Editing a minibinder against a bacterial STAS domain

A helical tyrosine, with an asparagine just before it and a lysine just after, was the landmark of the target, a STAS domain-containing protein from the bacterial candidate phyla. The binder was a helical miniprotein of 63 residues. All structures and changes in binding described here were predicted, and none was measured.

Target sequence: MRIQAVEAIKDKKVSFFLPTGEIDEKEFSNIEDKFKQMIKAGDYNIIIDLSRVSHINYKVVGWLIDYQKKFKELGGDIKLVNVSAYLYDILRLYGFYPFEIYPSRRAALKSFA

Starting binder: MTEEERLSEAEKERIRRDARGAFEYLKERFTLDEIEEMISQGVHVRYLKRILRELLEEERRRQ

Computed backbone of the complex, before any changes:
């Protein structure tokens, strides 16, 4: 898992994640550790770029939804970019559009302004 | 050539695995009638939809 950039817009820090391949339970453990660190630091704004993701474990999708709710309660959000039609179908099964999805990192970044 | 005919056997197996996982998640949170509506309205990849409907039918027979 790589955090490729942390940028500021209107004094909000936004963290970018670029996972690759299959996101299984083990890979999510690494993501979760970073989420916990971010919560302690007051960083609640996340963009996940799914352009390099082929598959995502169903438990991980559920856990991401749980964390999105947590970040929203704290005033932030988890937003997605570059979602394939297949991944979109998988995500939509989890409750009719829980994530904001954007066509680019720039569009998602601006949505936090 | 149909969407399903373009899928390799490896791709089909990955879709089946994902469908089983998603279905187990949904069963913990929604009724089977709600799940049926979610599949019909929200799933566009035809092979995924077909597998989810097969799983739903199997579950209805068990209950």
């Amino acid at each position: 898992m790589r955090i490729q950039a942390v940028e500021a817009i209107k004094d909000k820090k936004v963290s970018f994640f670029l996972p690759t391949g299959e996101i299984d339970e083990k890979e999510f453990s690494n993501i979760e550790d970073k989420f916990k660190q971010m919560i302690k630091a007051g960083d609640y704004n996340i963009i996940i770029d799914l352009s390099r993701v082929s598959h995502i474990n169903y438990k991980v999708v559920g856990w991401l939804i749980d964390y999105q709710k947590k970040f929203k309660e704290l005033g932030g959000d988890i937003k997605l970019v570059n979602v394939s039609a297949y991944l979109y179908d998988i995500l939509r099964l989890y409750g009719f559009y829980p994530f904001e999805i954007y066509p680019s990192r720039r569009a998602a970044l601006k949505s936090f302004a | 050539m149909t969407e399903e005919e373009r899928l390799s056997e490896a791709e089909k197996e990955r879709i089946r695995r994902d469908a089983r996982g998603a279905f187990e998640y949904l069963k913990e949170r929604f009724t089977l009638d709600e799940i049926e509506e979610m599949i019909s309205q929200g799933v566009h990849v035809r092979y995924l939809k077909r597998i989810l409907r097969e799983l739903l039918e199997e579950e209805r027979r068990r209950q």

A script chose the edits, building each variant on the best design so far. Edited positions belong to the binder, and their contact partners belong to the target.

1. The first variant combined Gly21Ile in helix 1, Val43Ile in a loop, and Leu48Phe and Leu52Phe in helix 3. The starting binder had no reliable placement on the target, so the old residues had no assignable partners. The predicted effect on binding was unfavorable. The variant found no clear placement either, leaving no contacts to explain the decline.

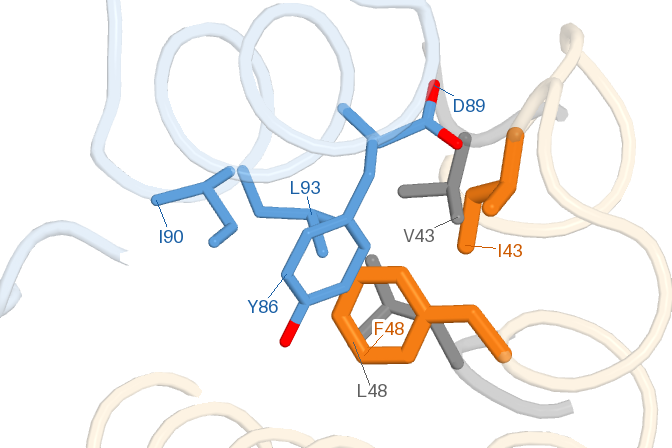
Leu48Phe and Val43Ile with target Tyr86, Asp89, Ile90 and Leu93, with old side chains in gray, new ones in orange and target residues in blue. Throughout, dashed lines are the polar contacts of just the one model drawn; a bond that most other predictions lack is treated as absent in the text.

2. Asp18Asn replaced a helix 1 acid, likewise without known partners. When it was introduced, predicted binding improved greatly, and the edit was kept. The binder now had a defined pose, with Asn18 hydrogen bonding to target Glu22 and resting against His55. The amide probably removed repulsion between two carboxylates while supplying a hydrogen bond donor.

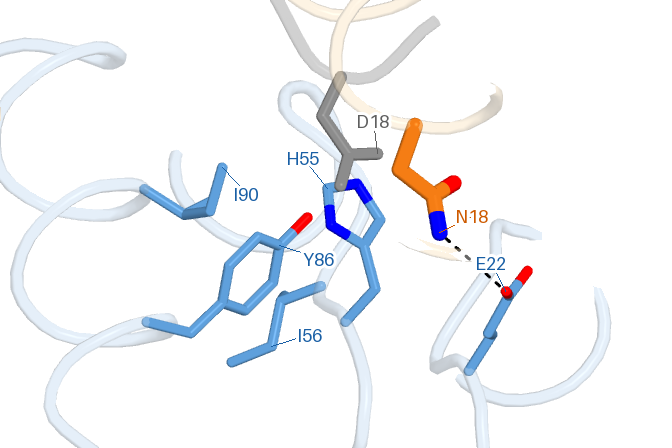
Asp18Asn with target Glu22, His55, Ile56, Tyr86 and Ile90.

3. Ala22Phe enlarged a helix 1 residue that only grazed target Tyr94. It made the binder much less sticky in the prediction and was dropped. The new ring lay against target Tyr58, Ile90 and Leu93, seemingly suitable hydrophobic company, so the contacts did not explain the loss.

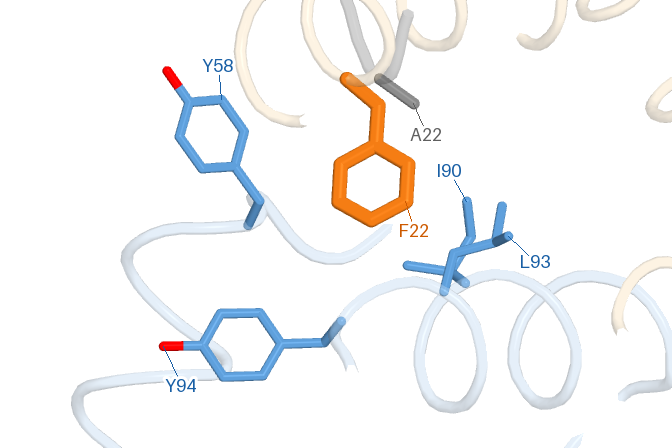
Ala22Phe with target Tyr58, Ile90, Leu93 and Tyr94.

4. Arg14Leu, Arg17Ile, Ala22Arg and Leu48Phe came together. Arg14 had leaned on target Ser54, Arg17 had formed a salt bridge with Glu22, Ala22 had brushed Tyr94, and Leu48 had sat against Tyr86 and Asp89. The set was a large setback for predicted binding. No dependable pose remained. Losing the salt bridge may have contributed, but no edit could be singled out.

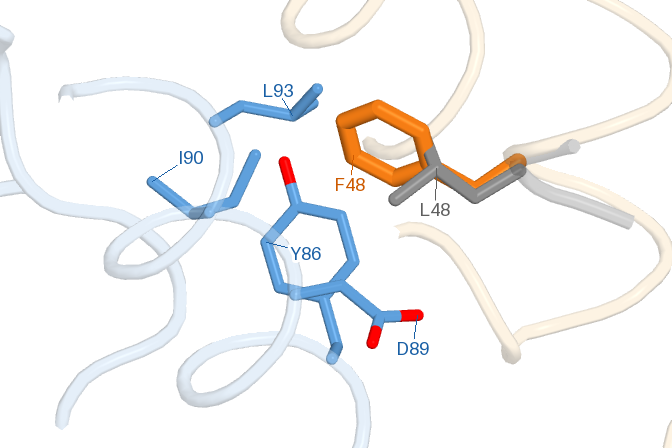
Leu48Phe, overlaid on the earlier pose, with target Tyr86, Asp89, Ile90 and Leu93.

5. Arg14Gly, Ala22Gly, Tyr25Phe and Leu48Val each trimmed a side chain. In order, the old residues had touched target Ser54, Tyr94 (lightly), Tyr58 and Tyr94, and Tyr86 and Asp89. The computed verdict was strongly unfavorable. The binder's position became uncertain, possibly because two new glycines loosened helix 1 while the smaller side chains offered less surface.

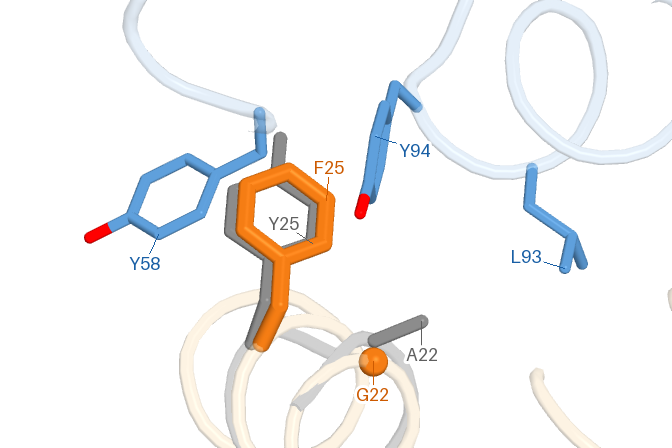
Tyr25Phe and Ala22Gly, overlaid on the earlier pose, with target Tyr58, Leu93 and Tyr94.

6. Tyr25His and Leu26Lys in helix 1 were joined by Val43Glu and His44Phe in the loop. Tyr25 had met target Tyr58 and Tyr94, Leu26 had met Leu93, and Val43 had met Asp89 and Leu93. His44 had hydrogen bonded to Arg92 and, through its backbone, to Asp89. With these edits, predicted binding weakened sharply. The model no longer settled on a pose. Placing two charges near the greasy target Leu93 was one plausible cause.

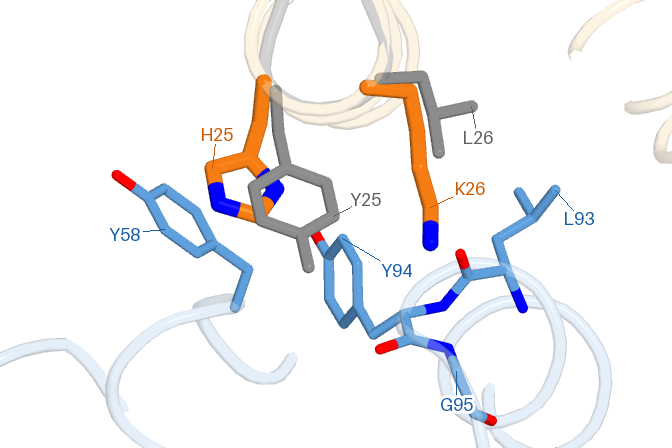
Tyr25His and Leu26Lys, overlaid on the earlier pose, with target Tyr58, Leu93, Tyr94 and Gly95.

7. Asn18Asp and Val43Glu introduced two acids. Asn18 had engaged target Glu22 and His55, and Val43 had rested on Asp89 and Leu93. The pair left the modelled binder far less sticky. Asp18 sat near the like charge of target Glu22, while Glu43 made a backbone hydrogen bond to Asp89. The pose shifted: binder Ala22, Leu26 and Phe30 reached target Tyr58, Tyr94 and Gly95, respectively, but Arg14 left Ser54, Ile15 left Tyr86, and the Arg17 salt bridge broke. This fitted the repulsion inferred from variant 2, although Val43Glu may have shared the blame.

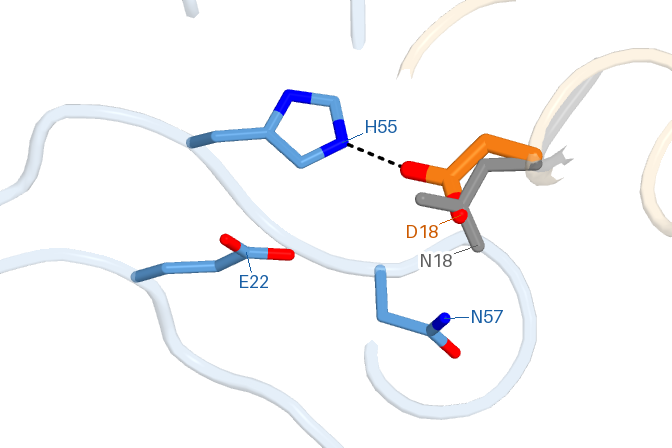
Asn18Asp with target Glu22, His55 and Asn57, the old binder overlaid on the new pose.

8. Ile15Lys, Asn18Pro, Val43Leu and Val45Ile altered helix 1 and the loop. Ile15 had contacted target Tyr86, Asn18 Glu22 and His55, and Val43 Asp89 and Leu93. Val45 had covered Ala85 and Tyr86 and made a backbone hydrogen bond to Asp89. Together they were a major setback for computed binding. No clear docking survived. A proline in mid-helix was a natural suspect, though it was not tested alone.

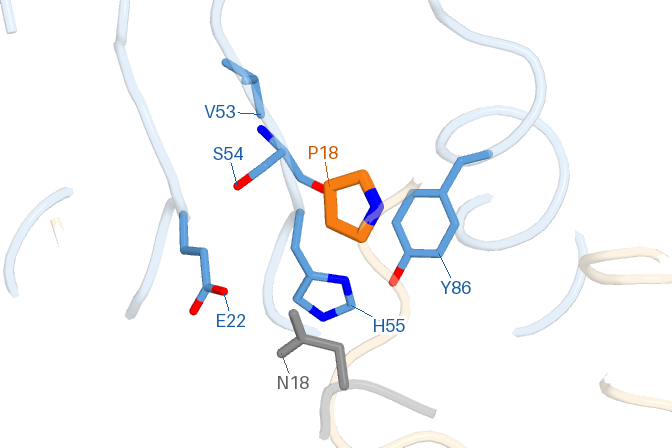
Asn18Pro, overlaid on the earlier pose, with target Glu22, Ser54, His55 and Tyr86.

9. Ile15Glu, Asn18Val, Ala22Glu and Arg29Gln all fell in helix 1. Ile15 had lain on target Tyr86 and Asn18 on Glu22 and His55, while Ala22 and Arg29 had just reached Tyr94 and Tyr58, respectively. The prediction was heavily unfavorable. The variant could not be placed reliably. Its new acids may have suited neither the hydrophobic surface nor the target's own acidic residues.

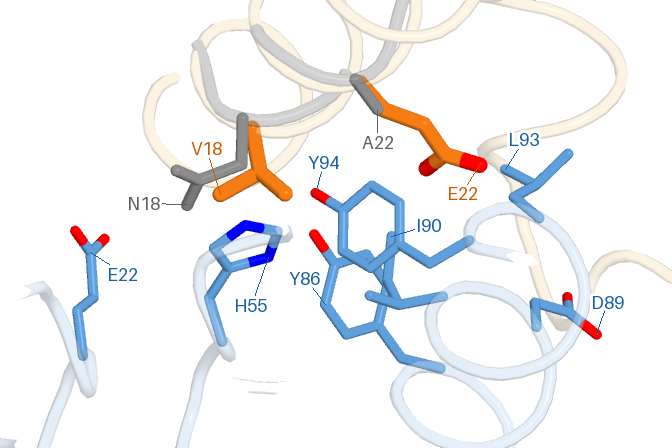
Asn18Val and Ala22Glu, overlaid on the earlier pose, with target Glu22, His55, Tyr86, Ile90 and Tyr94.

10. Arg14Leu and Leu48Asn changed the residue beside target Ser54 and the one against Tyr86 and Asp89. When both entered the best design so far, predicted binding fell steeply. The pose again became unreliable. Either losing a positive charge near target Glu22 or putting a polar amide against Tyr86 could have been responsible.

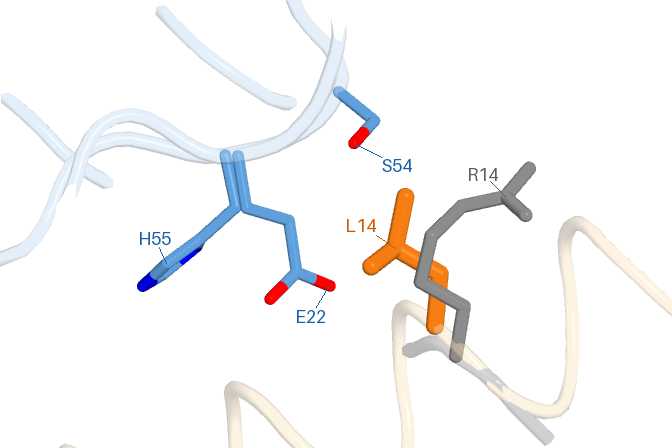
Arg14Leu, overlaid on the earlier pose, with target Glu22, Ser54 and His55.

11. Tyr25Leu removed the ring that had rested on target Tyr58 and Tyr94. The binder was predicted to be about as sticky as before, and the edit was not kept. Leu25 retained only the Tyr58 contact, while binder Arg29 gained a hydrogen bond to Tyr58, perhaps compensating. Position 25 apparently did not require an aromatic ring.

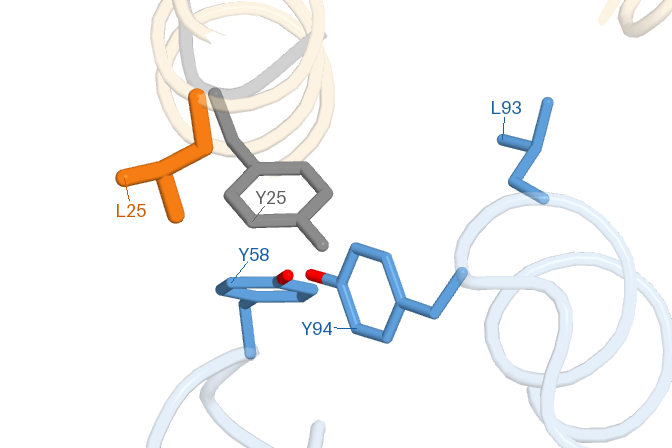
Tyr25Leu with target Tyr58, Leu93 and Tyr94.

12. Tyr25Phe was paired with Met38Leu in helix 2. Tyr25 had contacted target Tyr58 and Tyr94, and Met38 had skimmed Leu93. The pair was an improvement for predicted binding, and both edits were carried forward. Phe25 and Leu38 kept the same partners, so the contacts offered no explanation, and neither edit could claim the gain alone.

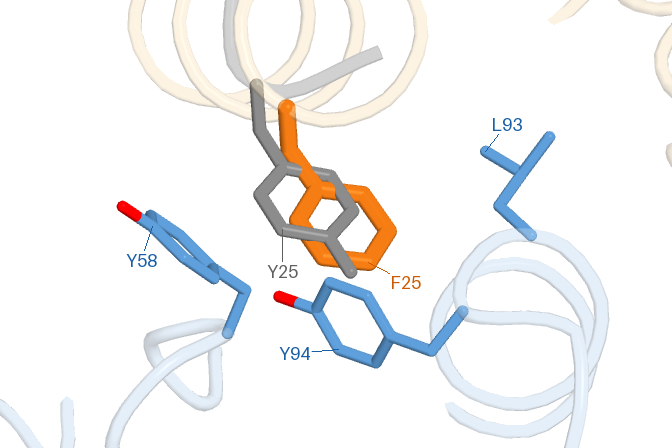
Tyr25Phe with target Tyr58, Leu93 and Tyr94.

13. Arg17Lys swapped the basic residue that formed the salt bridge with target Glu22. Its computed effect on binding was unfavorable, and arginine stayed. Lys17 still made the bridge, so charge alone seemed insufficient. Arginine's longer reach and forked hydrogen bonding may have suited the carboxylate better.

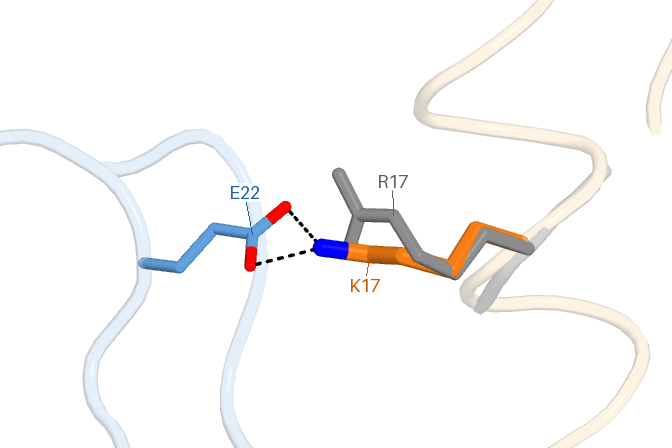
Arg17Lys with target Glu22.

14. Ile15Val, Arg17Lys, Asn18Leu and Leu48Ile came next. Ile15 had touched target Tyr86, Arg17 had paired with Glu22, Asn18 at this stage had simply rested on His55, and Leu48 had met Tyr86 and Asp89. With these in place, predicted binding was greatly weakened. No trustworthy pose emerged. Arg17Lys had already cost something alone, and reshaping both side chains against target Tyr86 may have added to that.

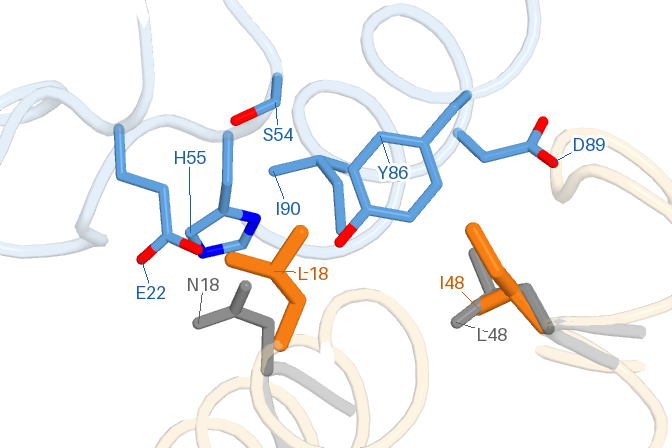
Asn18Leu and Leu48Ile, overlaid on the earlier pose, with target Glu22, His55, Tyr86 and Asp89.

15. Gly21Asp, Ala22Phe and Phe25His in helix 1 were combined with Arg46Glu in helix 3. Only Phe25 had held steady contacts, with target Tyr58 and Tyr94. The set made the binder far stickier in the prediction, and all four edits were kept. Phe22 nestled among target His55, Tyr58, Ile90, Leu93 and Tyr94, and His25 lay against Tyr58 and Lys59. Asp21 grazed Asn57 and Tyr58, while Glu46 found no lasting partner. Binder Leu26 also reached Tyr58, and Arg29 hydrogen bonded to Tyr58 and the backbone of Tyr94. Since Ala22Phe alone had fared badly beside Tyr25, the smaller histidine may have given its ring room, but no variant isolated that pairing.

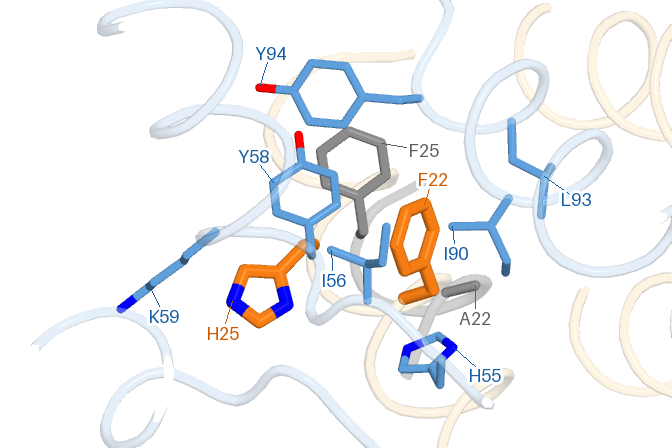
Ala22Phe and Phe25His with target His55, Tyr58, Lys59, Ile90, Leu93 and Tyr94.

16. Val43Thr replaced a methyl with a hydroxyl in the loop residue resting on target Asp89. Introduced into this binder, it was a large setback for predicted binding, and valine stayed. The binder lost its defined pose. Threonine has nearly valine's shape, so the added polarity may have unsettled the packing of the loop.

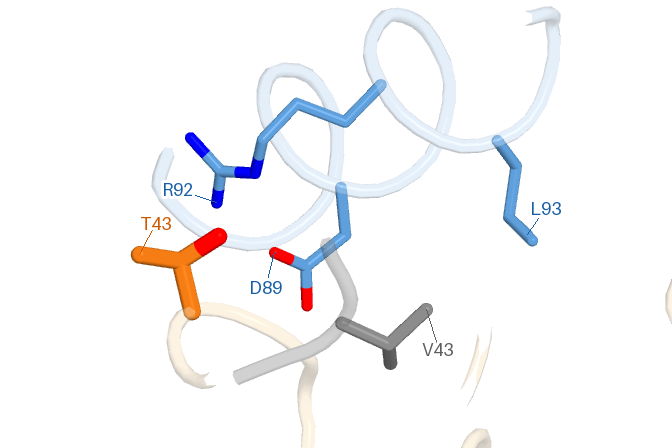
Val43Thr, overlaid on the earlier pose, with target Asp89, Arg92 and Leu93.

The best design overall was variant 15, with a confidently modelled interface and far better predicted binding than the start. Its net edits were Asp18Asn, Gly21Asp, Ala22Phe, Tyr25His, Met38Leu and Arg46Glu.

Final binder: MTEEERLSEAEKERIRRNARDFFEHLKERFTLDEIEELISQGVHVEYLKRILRELLEEERRRQ

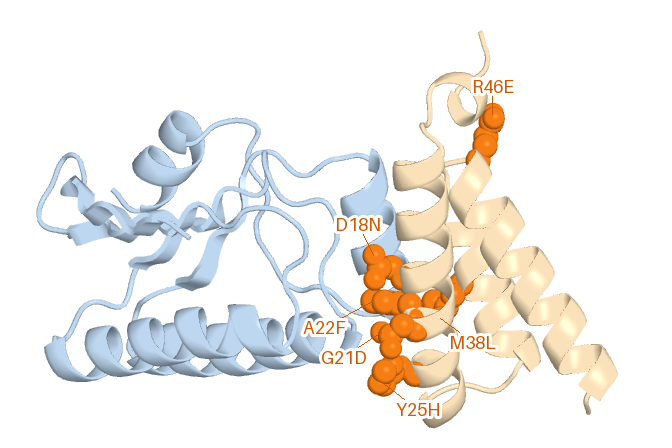
The final complex, with the target pale blue, the binder pale orange and side chains that differ from the start shown as orange spheres.

For this target, the predictions favored a helix that was polar at one end of the site and hydrophobic at the other. Near target Glu22, Ser54 and His55, they preferred arginine at binder position 17 and a neutral amide at 18, with Arg14 alongside. On the patch around target Tyr58, Ile90, Leu93 and Tyr94, the best arrangement was Phe22 supported by His25, Leu26 and a hydrogen bonding Arg29. The benefit of a ring at 22 appeared to depend on the accompanying edits.

The modelled interface also held hydrophobic Ile15, Val45 and Leu48 against target Tyr86, and Leu52 against Leu93, though none was tested alone. Binder His44 and Val45 made backbone hydrogen bonds to target Asp89, while the Gly42 backbone and His44 bonded to Arg92. Next to them, nonpolar valine was favored at 43.

The clearest things the predictions argued against were an acid at 18, lysine at 17, threonine at 43, and phenylalanine at 22 with its neighbors left unchanged. More tentatively, they discouraged new charges against the hydrophobic patch and new glycine or proline within helix 1.